The target is a phasin protein from Sphingosinicella, or possibly one domain of it, with the sequence MKDQTEFYQERIAAAQRAITEAVLMNVRKQAILARDRWIELARQHTHNLLEGEKVRTAKLARDAERELAAAAFGS

The starting binder is a nanobody of 113 residues, with the sequence DVQLQASGGGSVQAGGSLRLSCVASQNISDNAPPGWYRQVPGSQRERVALIIVDGILYAGSVEGRFTISRDNAKNSIYLQMNNLKPEDSAVYYCRAWVDDSYWGQGTQVTVSS

A model of the two together, with the target as the first chain:
């Protein structure tokens, strides 16, 4: 619905900086898990945007079909 | 210090075409979808096109007229803009994941009637 791609990109970037700055192995492992979680959420968000566009496009095509049928009968 | 550079803008008459290029200093990562945004002064930035895993997202106002593409060997993203209209006038920014996400230097597109 709302385009939040920049929000997710910022969260992924912050997690990547935490990976780069981590000195201890356990801290780095937790940062990697966090980054991968944000990447998955971001992919789900963009998938949902694409699916929404498919639904809207299908509705426009059905509406256009009805307009053509109505015009044919109205002549 | 700039990891992403946009170019190819300019002035054209309505109905014209332009091709924007966005070149990254390193490989473009799959951590985030690469794409193009545009902004006119006083307005919010608008998503124009994104390359995602399962397709390409276009803004409804540009679908059928703009084509986004990617060349991994050149670390580049392109936006082919056809049948340009005055309402397409804006500063166009590319985004791609290069180490961190960056907004590149924008390129101005001006379409005259």
């Amino acid at each position: 619905m709302k385009d939040q791609t920049e929000f997710y990109q910022e969260r992924i970037a912050a997690a990547q900086r935490a990976i780069t700055e981590a000195v201890l192995m356990n801290v780095r492992k937790q940062a990697i898990l966090a980054r991968d979680r944000w990447i998955e959420l971001a992919r789900q968000h963009t998938h949902n945007l694409l699916e929404g566009e498919k639904v809207r496009t299908a509705k426009l095509a059905r509406d256009a079909e009805r307009e053509l049928a109505a015009a044919a009968f109205g002549s | 210090d700039v990891q992403l550079q946009a170019s190819g803008g300019g002035s054209v008459q309505a109905g014209g075409s332009l091709r924007l290029s966005c070149v990254a200093s390193q490989n473009i990562s799959d951590n985030a979808p690469p794409g193009w945004y545009r902004q006119v002064p006083g307005s919010q930035r608008e998503r124009v096109a994104l390359i995602i895993v399962d397709g390409i997202l276009y803004a409804g106002s540009v679908e059928g007229r703009f084509t986004i593409s990617r060349d991994n060997a050149k670390n580049s993203i392109y936006l082919q803009m056809n049948n340009l209209k005055p309402e397409d006038s804006a500063v166009y920014y590319c985004r791609a994941w290069v180490d961190d996400s960056y907004w590149g230097q924008g390129t101005q597109v001006t379409v005259s009637s």

Residues are numbered sequentially along each chain, without an antibody numbering scheme. The target site comprises Asp3, in a loop, and two helical stretches, from Thr5 to Arg17 and from Ile39 to Glu53. All structures and outcomes described here are model predictions, and none comes from experiment. Each variant is compared with the template, the best design so far. The first template is the starting nanobody, which has no reliably modelled position on the target.

If aspartate 30 in CDR1 is changed to glutamate, the predicted result is weaker binding. The side chain lengthens but keeps its charge. Neither version docks convincingly, so no contacts explain the difference, and Asp30 stays.

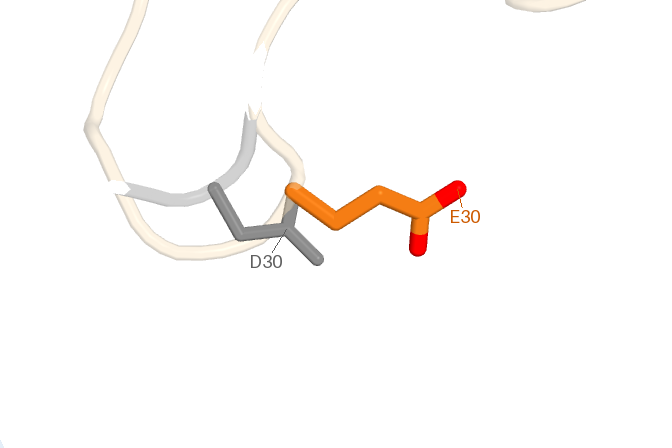
Aspartate 30 to glutamate, with the old binder laid onto the new pose, the old side chain gray and the new orange; target residues, blue in these close-ups, are too distant to appear. Here and below, any dashes link polar atoms that lie close in one sampled model; the text counts only contacts that most of the models share.

In the model, changing tyrosine 58 to alanine in CDR2 leaves the binder far better at binding the target. A credible complex emerges, although Ala58 itself makes no consistent contact with the target. The benefit may be indirect, with loss of the aromatic ring relieving an obstruction or letting the loop settle differently. This variant becomes the template.

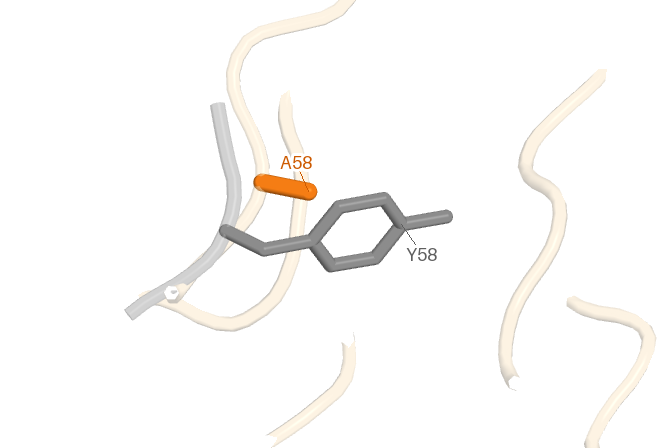
Tyrosine 58 to alanine, with no target residue near enough to draw.

Changing serine 101 to asparagine in CDR3 leaves predicted binding essentially unaltered. Serine only grazes the target's Gln9, whereas the longer amide forms a hydrogen bond with it. Such a bond may merely replace one to water, and the change is not kept.

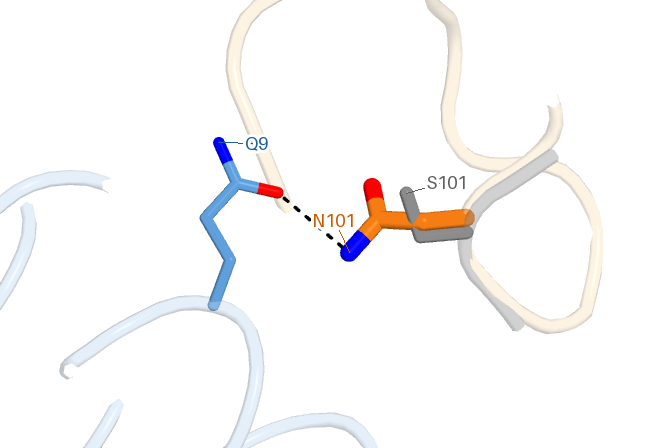
Serine 101 to asparagine, beside target Gln9.

When isoleucine 52 in CDR2 is changed to methionine, the prediction is a severe impairment. Ile52 rests against the target's Thr46 and Leu50, but with methionine the binder has no dependable placement. Both residues are hydrophobic, which suggests that the compact, branched shape of isoleucine matters. Ile52 is retained.

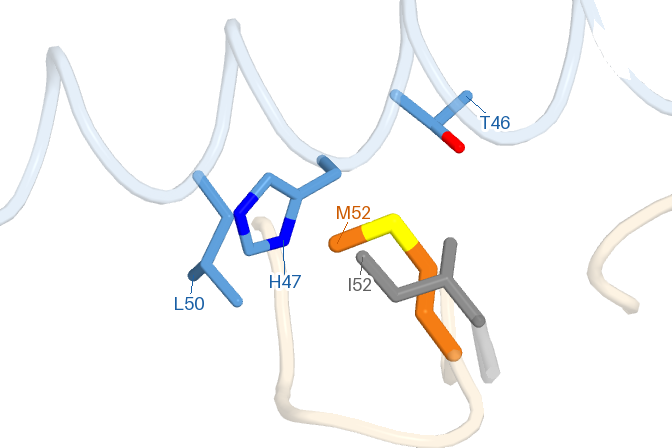
Isoleucine 52 to methionine, with target Thr46, His47 and Leu50.

A change of glycine 55 to alanine, also in CDR2, appears in the model to make binding far worse. Glycine lightly brushes the target's Leu50, and adding a methyl group leaves the docking uncertain. Alanine may restrict the backbone without offering enough contact in return. The template stands.

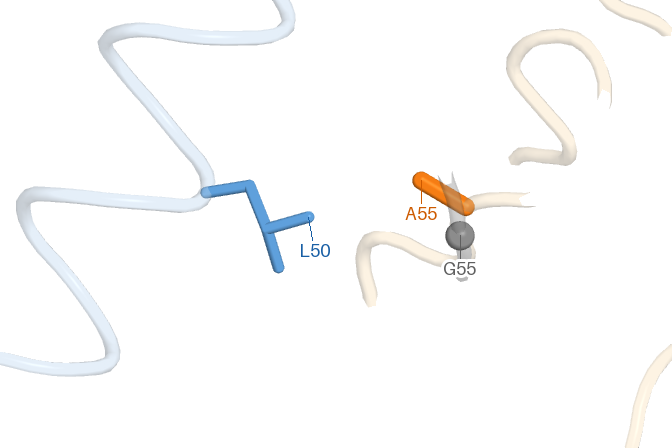
Glycine 55 to alanine, with the variant laid onto the earlier pose near target Leu50.

Changing valine 53 to glutamate in CDR2 reduces predicted binding. Valine lies against the target's Arg43, and glutamate preserves that contact while adding a salt bridge. Elsewhere, however, the binder's Trp97 loses its packing against target Gln16. The charge pair may not repay this loss and the cost of shedding water, and Val53 remains.

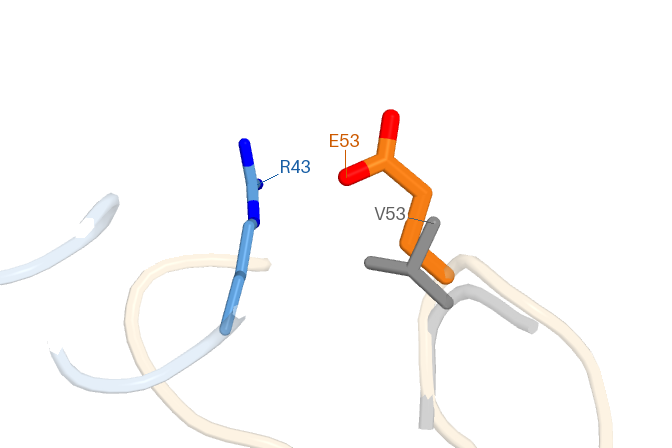
Valine 53 to glutamate, beside target Arg43.

If alanine 32 in CDR1 is changed to glycine, binding is expected to suffer greatly. The alanine methyl group sits against the target's Gln9, and without it the model cannot place the binder with confidence. Lost contact and a more flexible loop are both plausible causes. The change is discarded.

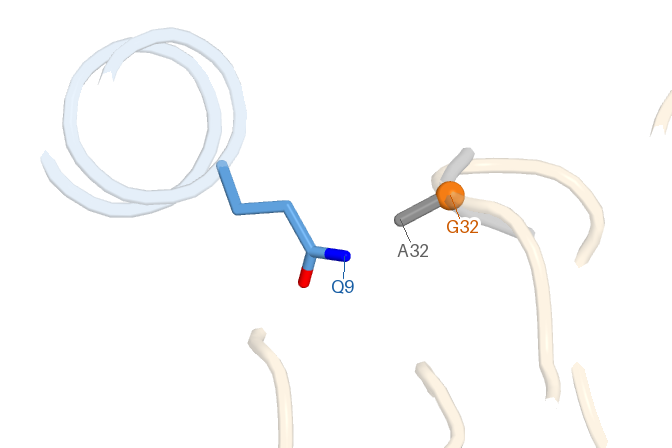
Alanine 32 to glycine, with the variant laid onto the earlier pose near target Gln9.

In the model, changing glycine 55 to leucine makes the nanobody a better binder. Where glycine only skims target Leu50, leucine lies across Arg43, Thr46 and His47, and the pose shifts. The binder's Pro33 gains packing and a backbone hydrogen bond with target Gln9, while its Ile52 exchanges target Leu50 for Ala42. Hydrogen bonds from the backbone of binder Asp30 to target Arg43, and from binder Asp54 to target His47, disappear. Leucine presumably reaches enough surface to justify giving up glycine, as alanine does not. This variant is the new template.

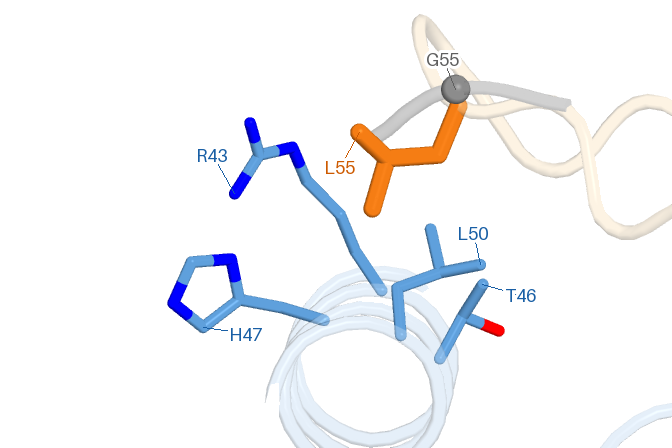
Glycine 55 to leucine, with the old binder laid onto the new pose and target Arg43, Thr46, His47 and Leu50 drawn.

Changing leucine 57 to valine in CDR2 sharply reduces predicted binding. Leu57 makes a hydrophobic contact with the target's Leu49, whereas the valine variant lacks a reliable pose. Valine is shorter and branches nearer the backbone, so it may fail to span the gap. Leu57 is kept.

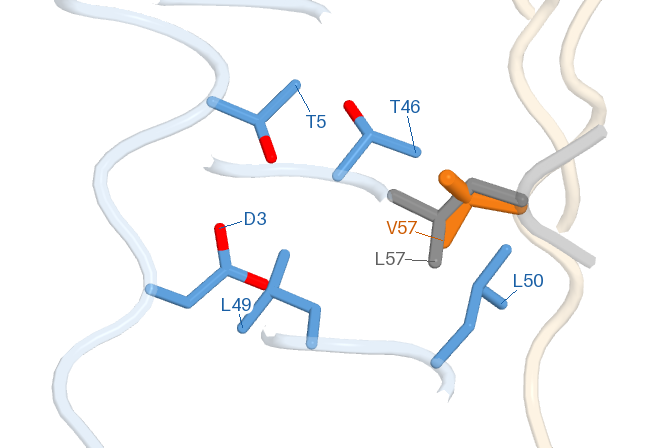
Leucine 57 to valine, with target Asp3, Thr5, Thr46, Leu49 and Leu50.

When the binder's own leucine 50, in CDR2, is changed to serine, the prediction hardly moves. Leucine has only marginal contact with target Thr5 and Gln9, and serine with Gln9 alone. Target Glu6 gains a hydrogen bond from binder Tyr37 and trades its salt bridge with binder Arg95 for one with binder Arg47, while the Pro33 backbone bond to target Gln9 is lost. These exchanges seem to balance, and the template is unchanged.

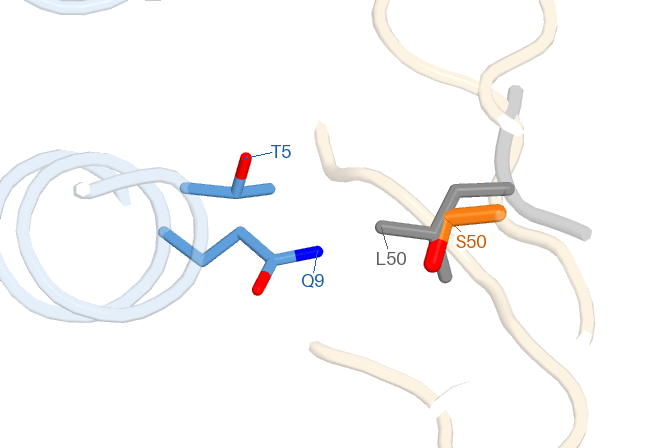
Leucine 50 to serine, with target Thr5 and Gln9.

Changing aspartate 54 to glutamate in CDR2 appears to weaken modelled binding. Either acid forms a salt bridge with the target's Arg43, but the longer one comes with rearrangements elsewhere. Target Glu6 again switches from binder Arg95 to Arg47, target Gln9 bonds to binder Tyr37 in place of the Pro33 backbone, and binder Trp97 leaves target Glu10. Aspartate probably holds the loop at a more suitable distance, and it stays.

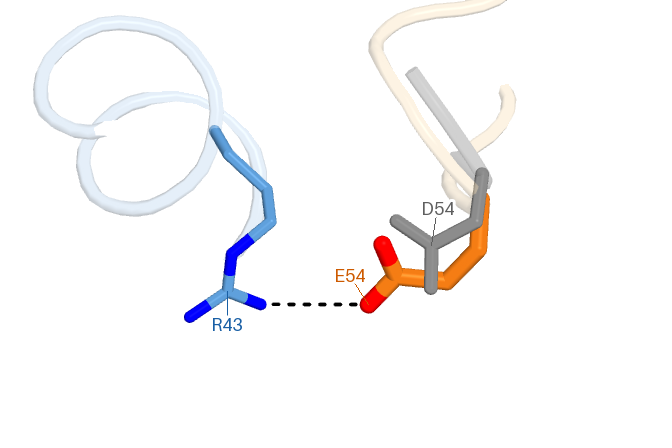
Aspartate 54 to glutamate, beside target Arg43.

Changing leucine 55 to arginine greatly reduces predicted binding. Leucine's packing on target Arg43, Thr46 and His47 gives way to an unresolved pose. A positive charge is likely to be unwelcome beside Arg43, so length alone does not seem sufficient here. Leu55 remains.

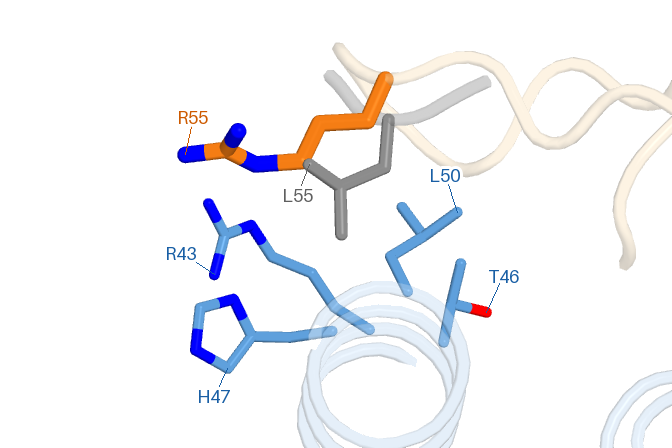
Leucine 55 to arginine, with the variant laid onto the earlier pose among target Arg43, Thr46, His47 and Leu50.

If proline 33 in CDR1 is changed to threonine, the predicted result is improved binding. Proline packs against the target's Gln9 and hydrogen bonds to it through the backbone. Threonine also packs and bonds there, now with a hydroxyl group available, and the binder's Trp97 gains its own hydrogen bond to Gln9. A small polar residue seems well matched to this amide, and the variant becomes the template.

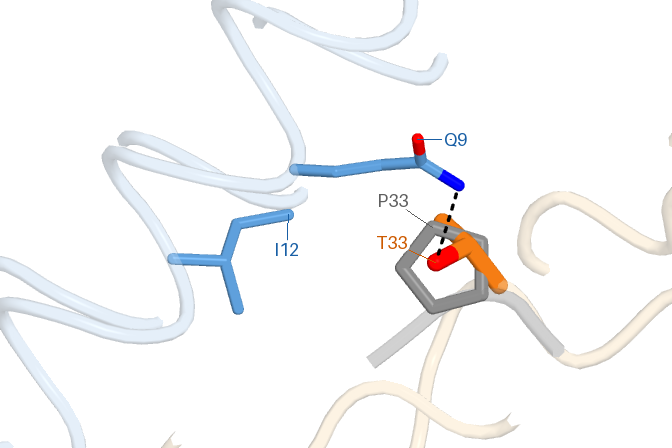
Proline 33 to threonine, with target Gln9 and Ile12.

In the model, changing threonine 33 to leucine leaves the binder worse at binding. Leucine still lies against target Gln9 but loses the hydrogen bond, and new packing between binder Asn31 and target Ile39 evidently does not compensate. This supports a role for polarity at position 33, and threonine is retained.

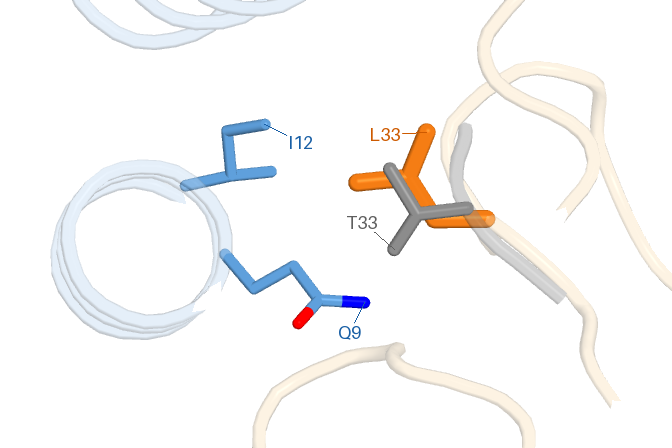
Threonine 33 to leucine, with target Gln9 and Ile12.

Changing the binder's leucine 50 to threonine has little effect on predicted binding. Like serine, threonine only grazes target Gln9. Binder Asn31 and Leu57 gain contact with target Ile39 and Thr5 respectively, while binder Trp97 loses target Ala13. Position 50 thus seems peripheral, and the change is not adopted.

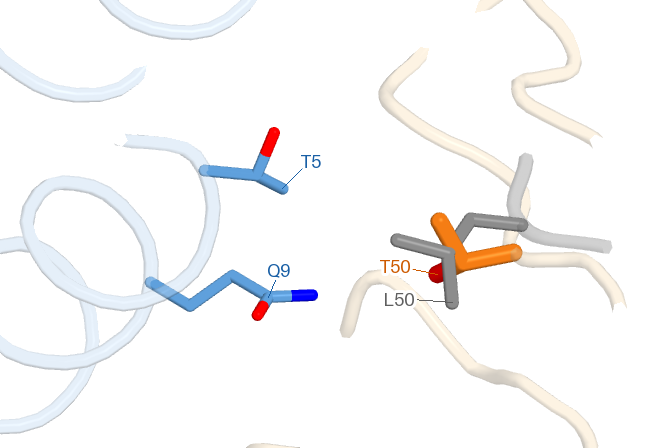
Leucine 50 to threonine, with target Thr5 and Gln9.

When alanine 32 is changed to isoleucine, predicted binding stays about the same. In the current template alanine has no persistent target contact, whereas isoleucine reaches the target's Ile39. Given the earlier glycine result, having a side chain here may matter more than its size. Ala32 stays.

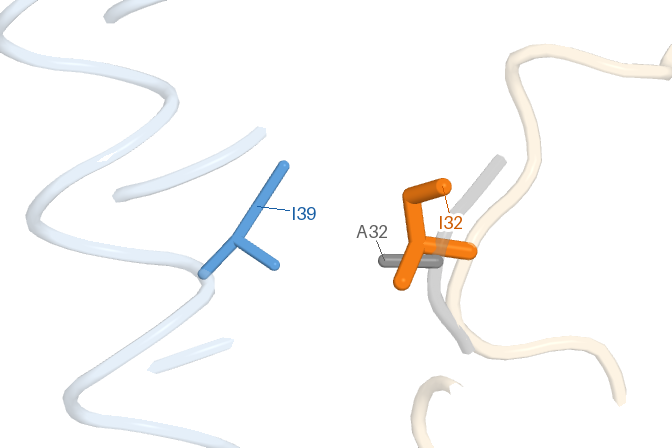
Alanine 32 to isoleucine, beside target Ile39.

The best design overall carries tyrosine 58 to alanine, glycine 55 to leucine and proline 33 to threonine. It has a confidently modelled interface and is predicted to bind far better than the starting nanobody. Its sequence is DVQLQASGGGSVQAGGSLRLSCVASQNISDNATPGWYRQVPGSQRERVALIIVDLILAAGSVEGRFTISRDNAKNSIYLQMNNLKPEDSAVYYCRAWVDDSYWGQGTQVTVSS

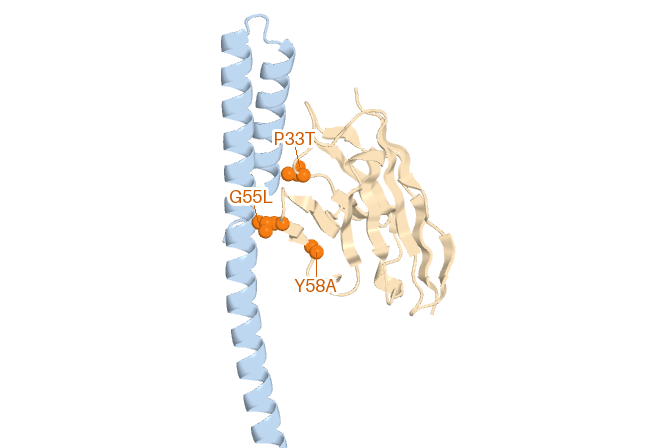
The final complex, with the target pale blue, the binder pale orange and the side chains that differ from the start as orange spheres.

On the target's later helical stretch, the predictions favor branched hydrophobic side chains in CDR2. Ile52 covers target Ala42 and Thr46, Val53 meets Arg43, Leu55 spans Arg43, Thr46 and His47, and Leu57 reaches Leu49. Among them, the short acid Asp54 pairs with target Arg43.

On the earlier stretch, they favor a small hydrogen bonding residue, Thr33, against target Gln9. The aromatic Trp97 also bonds to Gln9 and covers target Glu6, Gln9, Glu10 and Ala13. Binder Arg47 and Arg95 form salt bridges with target Asp3 and Glu6 respectively, and the backbone of binder Asp99 bonds to target Arg17. Positions 47, 95, 97 and 99 are not varied, so their importance is inferred from structure alone, as is a possible repulsion between binder Glu63 and target Glu53.

The predictions favor alanine over tyrosine at binder position 58, and disfavor glycine at 32, leucine at 33, methionine at 52, glutamate at 53 or 54, alanine or arginine at 55, and valine at 57. Additional contacts at 32 and 101 bring no clear predicted gain, and position 50 tolerates small polar residues. Above all, the modelled target favors closely fitted hydrophobic side chains around Thr46, a short acid beside Arg43 and hydrogen bonding partners for Gln9.